The starting design was a helical minibinder of 78 residues, and the calculation could not settle how it sat on its target, peptidase M52 from Pseudomonadota. All structures and changes in binding described here came from prediction, not measurement.

Target sequence: MTGTAARRSEEGLDISGEAHRTLVLGLGNAVLTDDGVGIHVVRRLDADADAGLPQGVTLRDGGTIGLGLLPEIADADALIVVDAAELHAAPGSVRVFEGAEMDARVGRSKGSAHEIALSDVMTAAAISGSRPERRALIAIQPENLSWGTEPTDAVAAAIPQACAAIAGLVDKWTR

Starting binder sequence: SREEKDRRVVATYLAYALAIKAEVRALENGNPPGREARLAIARLRLAQYDAAYDAVYEHYGPDPELRGLFEAYRREYQ

Predicted complex (target, then binder):
Amino acid sequence: MTGTAARRSEEGLDISGEAHRTLVLGLGNAVLTDDGVGIHVVRRLDADADAGLPQGVTLRDGGTIGLGLLPEIADADALIVVDAAELHAAPGSVRVFEGAEMDARVGRSKGSAHEIALSDVMTAAAISGSRPERRALIAIQPENLSWGTEPTDAVAAAIPQACAAIAGLVDKWTR
Amino acid sequence: SREEKDRRVVATYLAYALAIKAEVRALENGNPPGREARLAIARLRLAQYDAAYDAVYEHYGPDPELRGLFEAYRREYQ
Repeated sequence: MTGTAARRSEEGLDISGEAHRTLVLGLGNAVLTDDGVGIHVVRRLDADADAGLPQGVTLRDGGTIGLGLLPEIADADALIVVDAAELHAAPGSVRVFEGAEMDARVGRSKGSAHEIALSDVMTAAAISGSRPERRALIAIQPENLSWGTEPTDAVAAAIPQACAAIAGLVDKWTR
Repeated sequence: SREEKDRRVVATYLAYALAIKAEVRALENGNPPGREARLAIARLRLAQYDAAYDAVYEHYGPDPELRGLFEAYRREYQ
């Protein structure tokens, strides 16, 4: 890979009128303080003109919609999910679970309604043969899940790290 | 093919909805170990499938073949 790859000018790329589609999906409830961190990450990236994300990356505020996201996930070539998760770590800790590690982690989650729905939609995608081959969960350890529209300081401080992790995965997967 | 993938996605979604409804009915009509906890989760899952139905139908329903799968589901689900 070289700086020339950015030109879509590779002859193989010109025949690929089907650009790879990456879905970056923020999950959670933005009125439950740190449970909204996935939403805040996606909003941060969407607002940042200099994020450097390539064409073909879709930023989606998935909220708590759940299984209604199945068509979008099934249509994606790559999936990045950002959500709060219990990591038994310091608040604001960020973990990245790729591929089978994501599958195992999502399958173990039994907390919130949107975690259960994510497990169901990923299973449905797998069984139907539509699960994105490149997939990752970026999990952020929450501190406070009570009513509130702003993340705690510790979790807010993790947002740039999560954004960087998203950009890194996208870069890694498009090389 | 895209058509085959779409058909599998729709069929899988609908099969899961029917299965979770059957589980809710079985739990309501029986007294298995852990009934209350299992029923709470099963009802939550059923509600999520029901809430998603319109979005999934709107996305795939324009294809008459896929719409037929939804119509068969409605007859069985009811």

Each mutant was built on and compared with the reference, meaning the best design up to that point.

## Mutant 1: Gln48Val and Tyr60Ile

Gln48Val and Tyr60Ile, both in the binder's second helix, were together disfavored by the calculation. Each replaced a side chain capable of hydrogen bonding with a branched hydrocarbon. Neither design could be placed reliably on the target, so contacts offered no explanation.

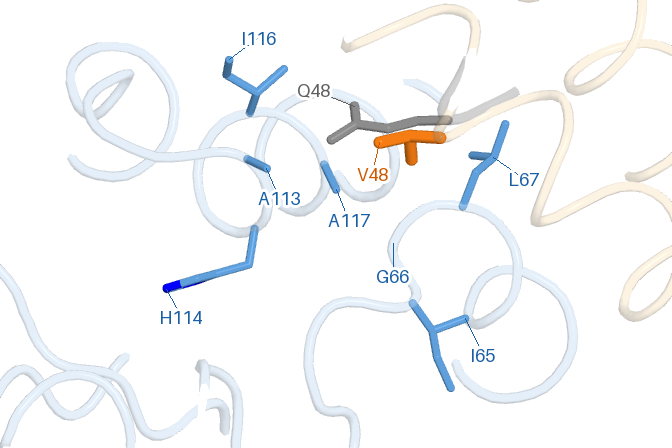
Gln48Val, with the old side chain in gray, the new one in orange, and target residues including Leu67, Ala113 and Ala117 in blue. Here and below, any dashes link polar atoms that lie close in one sampled model; some don't hold up in repeat predictions, and the text doesn't count them.

## Mutant 2: Arg45Pro

Arg45Pro, also in the second helix, was predicted to diminish binding. The binder's placement remained uncertain. Proline lacks the backbone hydrogen that bonds one helical turn to the next, so helix strain was a possible cause, as was the loss of the arginine.

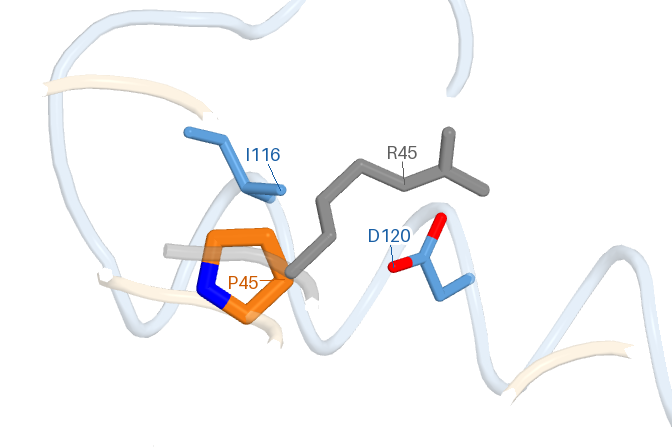
Arg45Pro with target residues Ile116 and Asp120.

## Mutant 3: Tyr49Ile

The calculation strongly favored Tyr49Ile in the second helix. The binder now took up a defined position, with its Ile49 against the target's Leu67. A compact hydrocarbon probably fitted beside that leucine more easily than a bulky ring with a polar hydroxyl. This mutant became the reference.

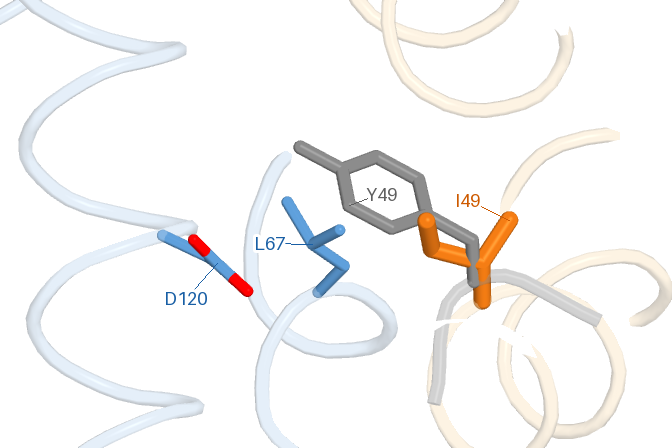
Tyr49Ile with target residues Leu67 and Asp120.

## Mutant 4: Gln48Lys

Gln48Lys was predicted to diminish binding sharply. The glutamine had hydrogen-bonded to the backbone of target Ala113, whereas lysine bonded to target Thr64, including its backbone. The new bonds evidently did not compensate, perhaps because a long, charged side chain is costly to confine in an interface.

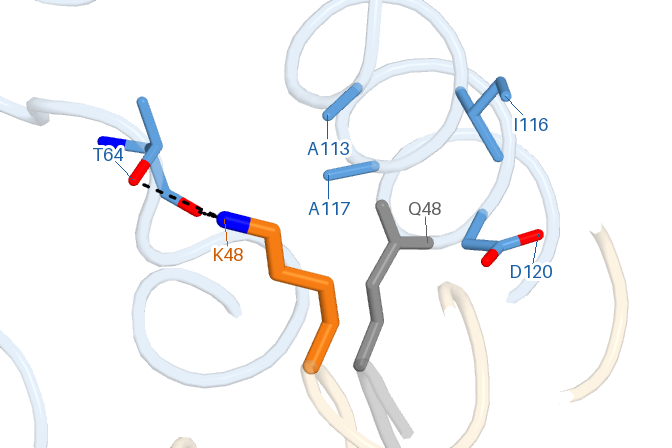
Gln48Lys with target residues including Thr64 and Ala113.

## Mutant 5: Ile41Val

Ile41Val, in the second helix, left predicted binding about the same and was not kept. Isoleucine had only grazed target Ile116, and the smaller valine made no lasting contact, suggesting a peripheral position. Elsewhere, binder Lys5 gained a contact with target Ala74, without net benefit.

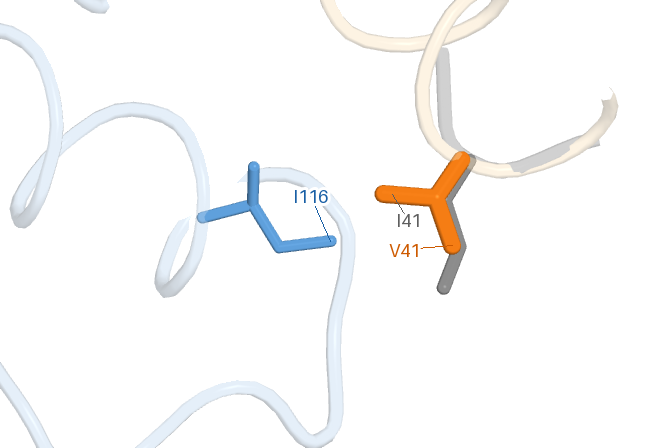
Ile41Val with target residue Ile116.

## Mutant 6: Arg8Glu and Val56Leu

Combining Arg8Glu in the first helix with Val56Leu in the second was strongly disfavored. In the reference, binder Arg8 lay against target Ser128 and hydrogen-bonded to its backbone, while binder Val56 touched target Pro71. The mutant had no dependable placement. The charge reversal may have disrupted the first contact, but this pair alone could not assign blame.

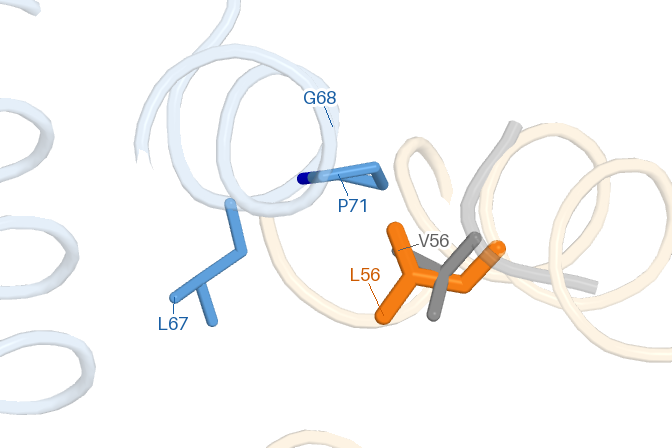
Val56Leu with target residues Leu67, Gly68 and Pro71.

## Mutant 7: Tyr16Met

In the first helix, Tyr16Met was predicted to boost binding, and it was carried forward. Tyrosine had touched target Asp120 and Thr123, hydrogen-bonding to the aspartate. Methionine gave up that bond but kept both neighbors and added target Ala124, while binder Tyr13 reached target Leu70. The fit of a flexible, nonpolar chain apparently outweighed the lost bond.

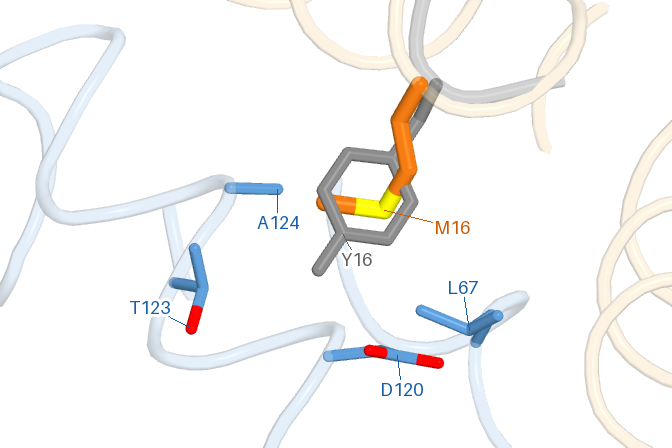
Tyr16Met with target residues Leu67, Asp120, Thr123 and Ala124.

## Mutant 8: Val9Thr and His59Leu

Val9Thr with His59Leu was heavily disfavored by the calculation. The first-helix valine had nestled among target Leu70, Ala74 and Ser128, and the second-helix histidine had rested on target Pro71. The mutant lost its defined position. A hydroxyl in a largely nonpolar spot, the missing histidine ring, or both could have been responsible.

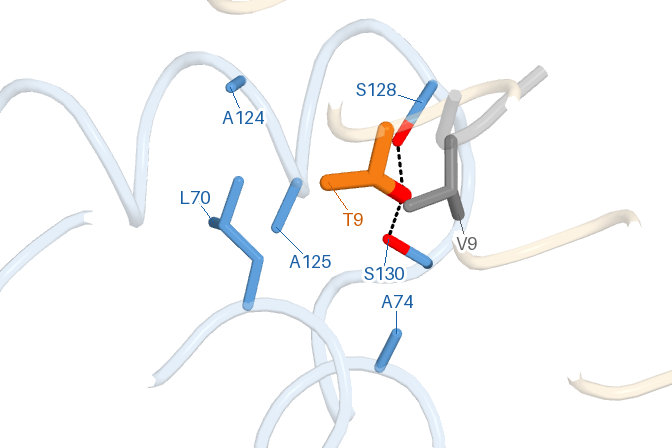
Val9Thr with target residues including Leu70, Ala74 and Ser128.

## Mutant 9: Arg45Lys and Ala55Glu

The second-helix pair Arg45Lys and Ala55Glu greatly diminished predicted binding. Binder Arg45 had lain along target Ile116 and formed a salt bridge with target Asp120, while binder Ala55 had brushed target Gly68. No clear arrangement survived. Lysine keeps the charge but may not have matched arginine's geometry, and glutamate may have pushed a charge against the target's backbone.

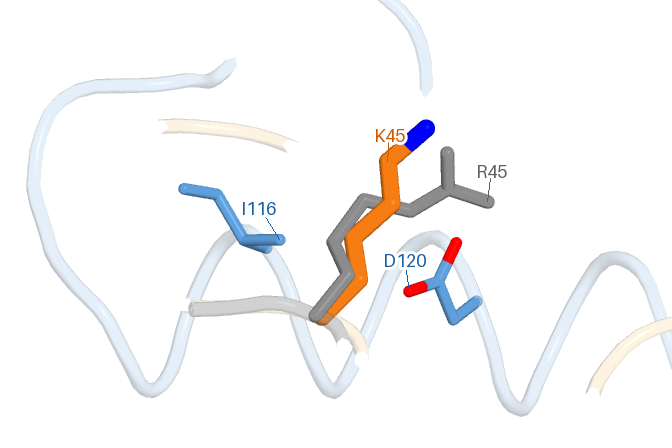
Arg45Lys, laid onto the earlier design's pose, with target residues Ile116 and Asp120.

## Mutant 10: Gln48Met

The calculation strongly disfavored Gln48Met. Methionine kept glutamine's contact with target Ala117 and added target Ile116, but lost the hydrogen bond to the backbone of target Ala113. Unlike binder position 16, this site seemed to need a well-placed polar group more than extra nonpolar packing.

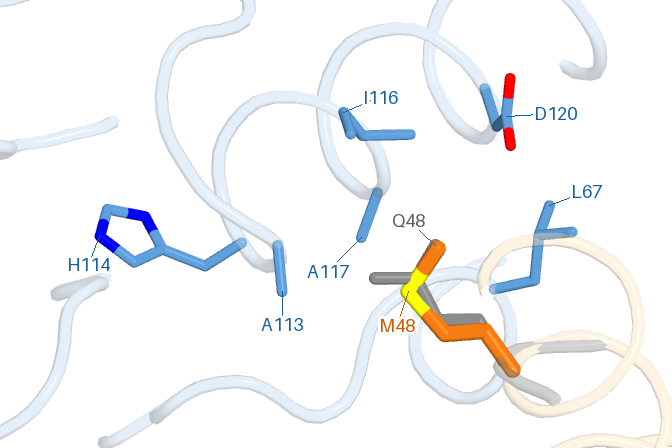
Gln48Met with target residues including Ala113, Ile116 and Ala117.

## Mutant 11: Gln48Asp

Gln48Asp made no appreciable difference to predicted binding, so the reference kept glutamine. Aspartate left target Ala113 and Ala117 for target Gly66 and Leu67, hydrogen-bonding to the leucine's backbone. Two costs may have offset this gain: its charge sat near target Asp120, and binder Tyr13 lost touch with target Leu70.

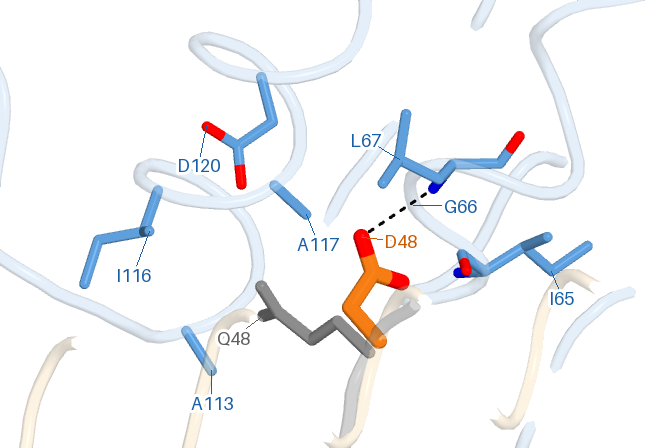
Gln48Asp with target residues including Gly66, Leu67, Ala113 and Asp120.

## Mutant 12: Lys5Glu and Tyr60Phe

Together, Lys5Glu and Tyr60Phe were predicted to diminish binding severely. The first-helix lysine had hydrogen-bonded to the backbone of target Ala74 and touched target Ser130, and the tyrosine had leaned on target Pro71. The mutant could not be placed with confidence. Glutamate cannot donate lysine's hydrogen bond, which made it a plausible cause, though removing the tyrosine hydroxyl was never tested alone.

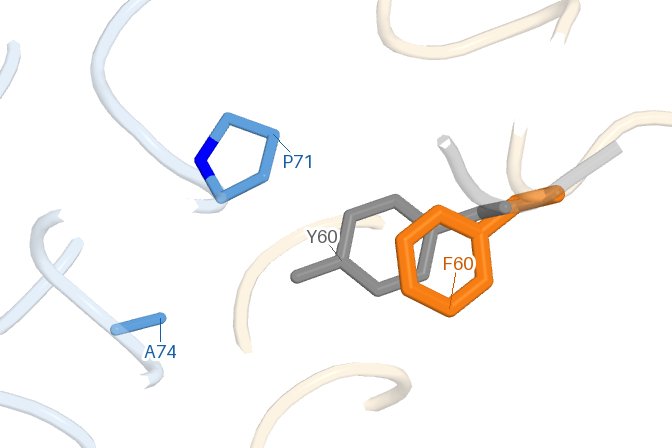
Tyr60Phe, laid onto the earlier design's pose, with target residues Pro71 and Ala74.

## Mutant 13: Leu44Ala

Leu44Ala, in the second helix, was disfavored by the calculation. Leucine had reached target Ala113, whereas alanine held no persistent contact. The lost nonpolar packing probably accounted for the decline.

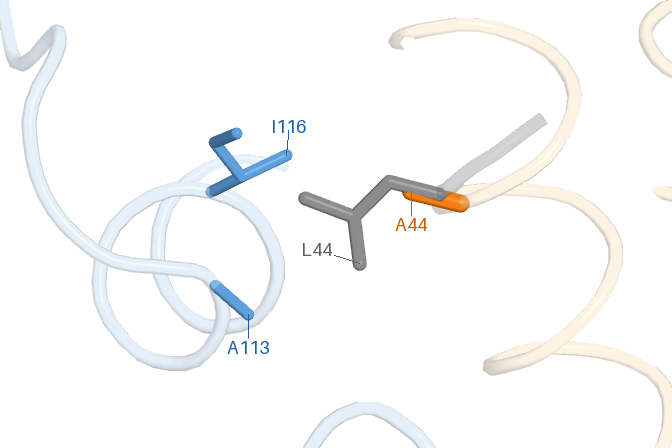
Leu44Ala with target residues Ala113 and Ile116.

## Mutant 14: Ala55Val and Val56Leu

Ala55Val and Val56Leu jointly boosted predicted binding, and both entered the reference. Previously, the alanine had skimmed target Gly68, and the valine target Leu67 and Pro71. Now both larger side chains pressed on Gly68, with binder Leu56 also meeting Pro71, although binder Tyr13 left target Leu70.

Because glycine has no side chain, the added bulk plausibly filled space above it. Neither mutation could be credited alone, but leucine's acceptance here pointed toward Arg8Glu as the trouble in mutant 6.

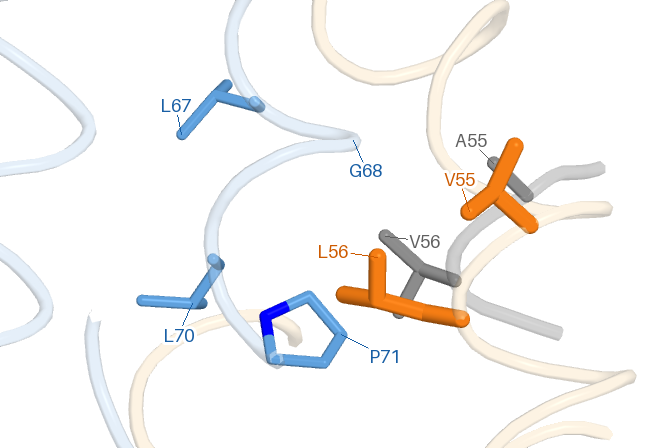
Ala55Val and Val56Leu with target residues Leu67, Gly68, Leu70 and Pro71.

## Mutant 15: Ala52Ser

Ala52Ser, in the second helix, was strongly disfavored. Alanine had sat against target Leu67, and with serine the binder no longer had a reliable position. The added hydroxyl was probably forced into a snug, nonpolar space with no hydrogen-bond partner.

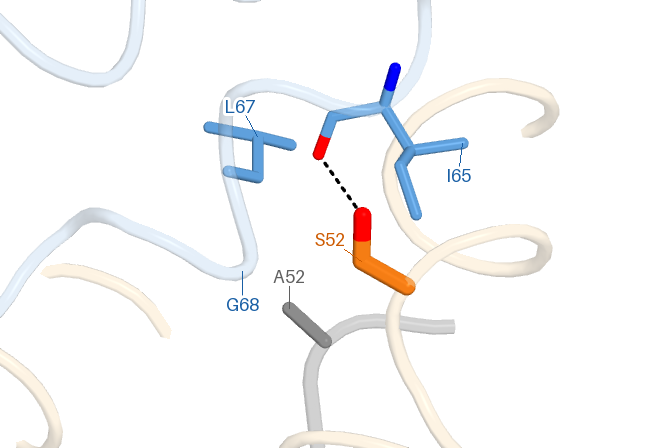
Ala52Ser with target residues Ile65, Leu67 and Gly68.

## Mutant 16: Gln48Asp

Repeated on the reference containing Val55 and Leu56, Gln48Asp was favored by the calculation and kept. Aspartate again traded target Ala113 and Ala117 for target Gly66 and Leu67, bonding to the leucine's backbone despite the nearby charge of target Asp120. Binder Leu44 also lost its contact with target Ala113.

Aspartate's own contacts matched those in mutant 11, so they did not explain the different outcome. Possibly the exchange cost less because binder Tyr13 had already left target Leu70.

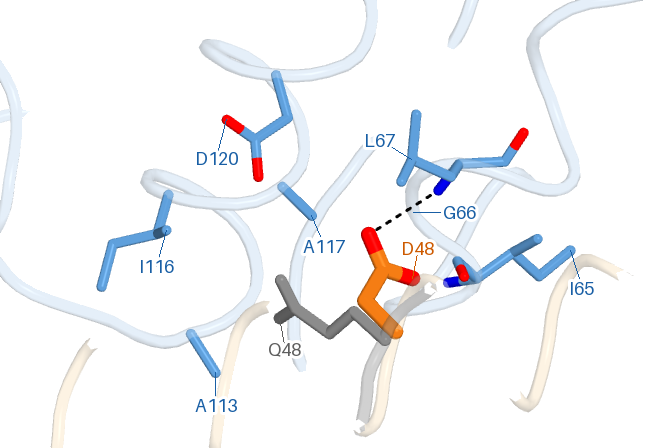
Gln48Asp with target residues including Gly66, Leu67, Ala117 and Asp120.

## The best design

Mutant 16 ranked highest overall. It carried Tyr16Met, Gln48Asp, Tyr49Ile, Ala55Val and Val56Leu, had a confidently modelled interface, and was predicted to bind far better than the starting design.

Final binder sequence: SREEKDRRVVATYLAMALAIKAEVRALENGNPPGREARLAIARLRLADIDAAYDVLYEHYGPDPELRGLFEAYRREYQ

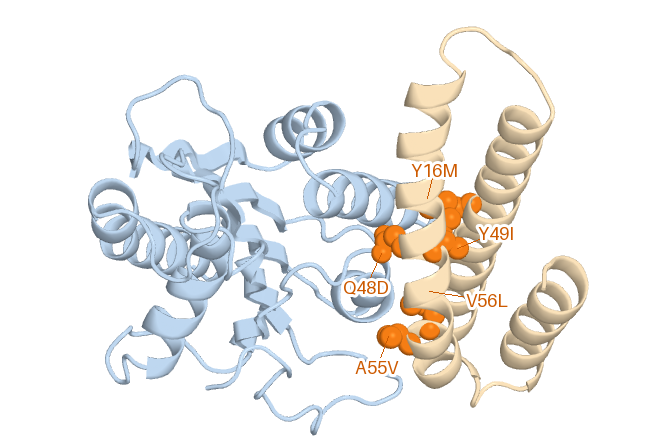
The final complex, with the target in pale blue, the binder in pale orange, and side chains that differ from the start as orange spheres.

## What this target wanted

The predictions favored a closely fitted nonpolar face over target Leu67, Gly68 and Pro71. On the binder's second helix, that meant isoleucine at 49, alanine at 52, and valine and leucine at 55 and 56, with the rings of His59 and Tyr60 against the target's proline. The first helix extended this face through Val9, Thr12 and a flexible Met16.

Around that core, the favored designs retained binder Lys5 and Arg8, which bonded to the target's backbone, and binder Arg45, which paired with target Asp120. Replacements there were disfavored, though all involved a second mutation or a proline. Binder Arg2 also formed a salt bridge with target Asp75 but was never varied. Binder position 48 suited glutamine or aspartate bonded to nearby target backbone, with aspartate ahead only after 55 and 56 had been enlarged.

The calculations argued against tyrosine at binder position 49, serine at 52, lysine or methionine at 48, proline at 45 and alanine at 44. Less certainly, they also discouraged reversing the positive charges at 5 and 8, or adding polar groups at 9 and 55.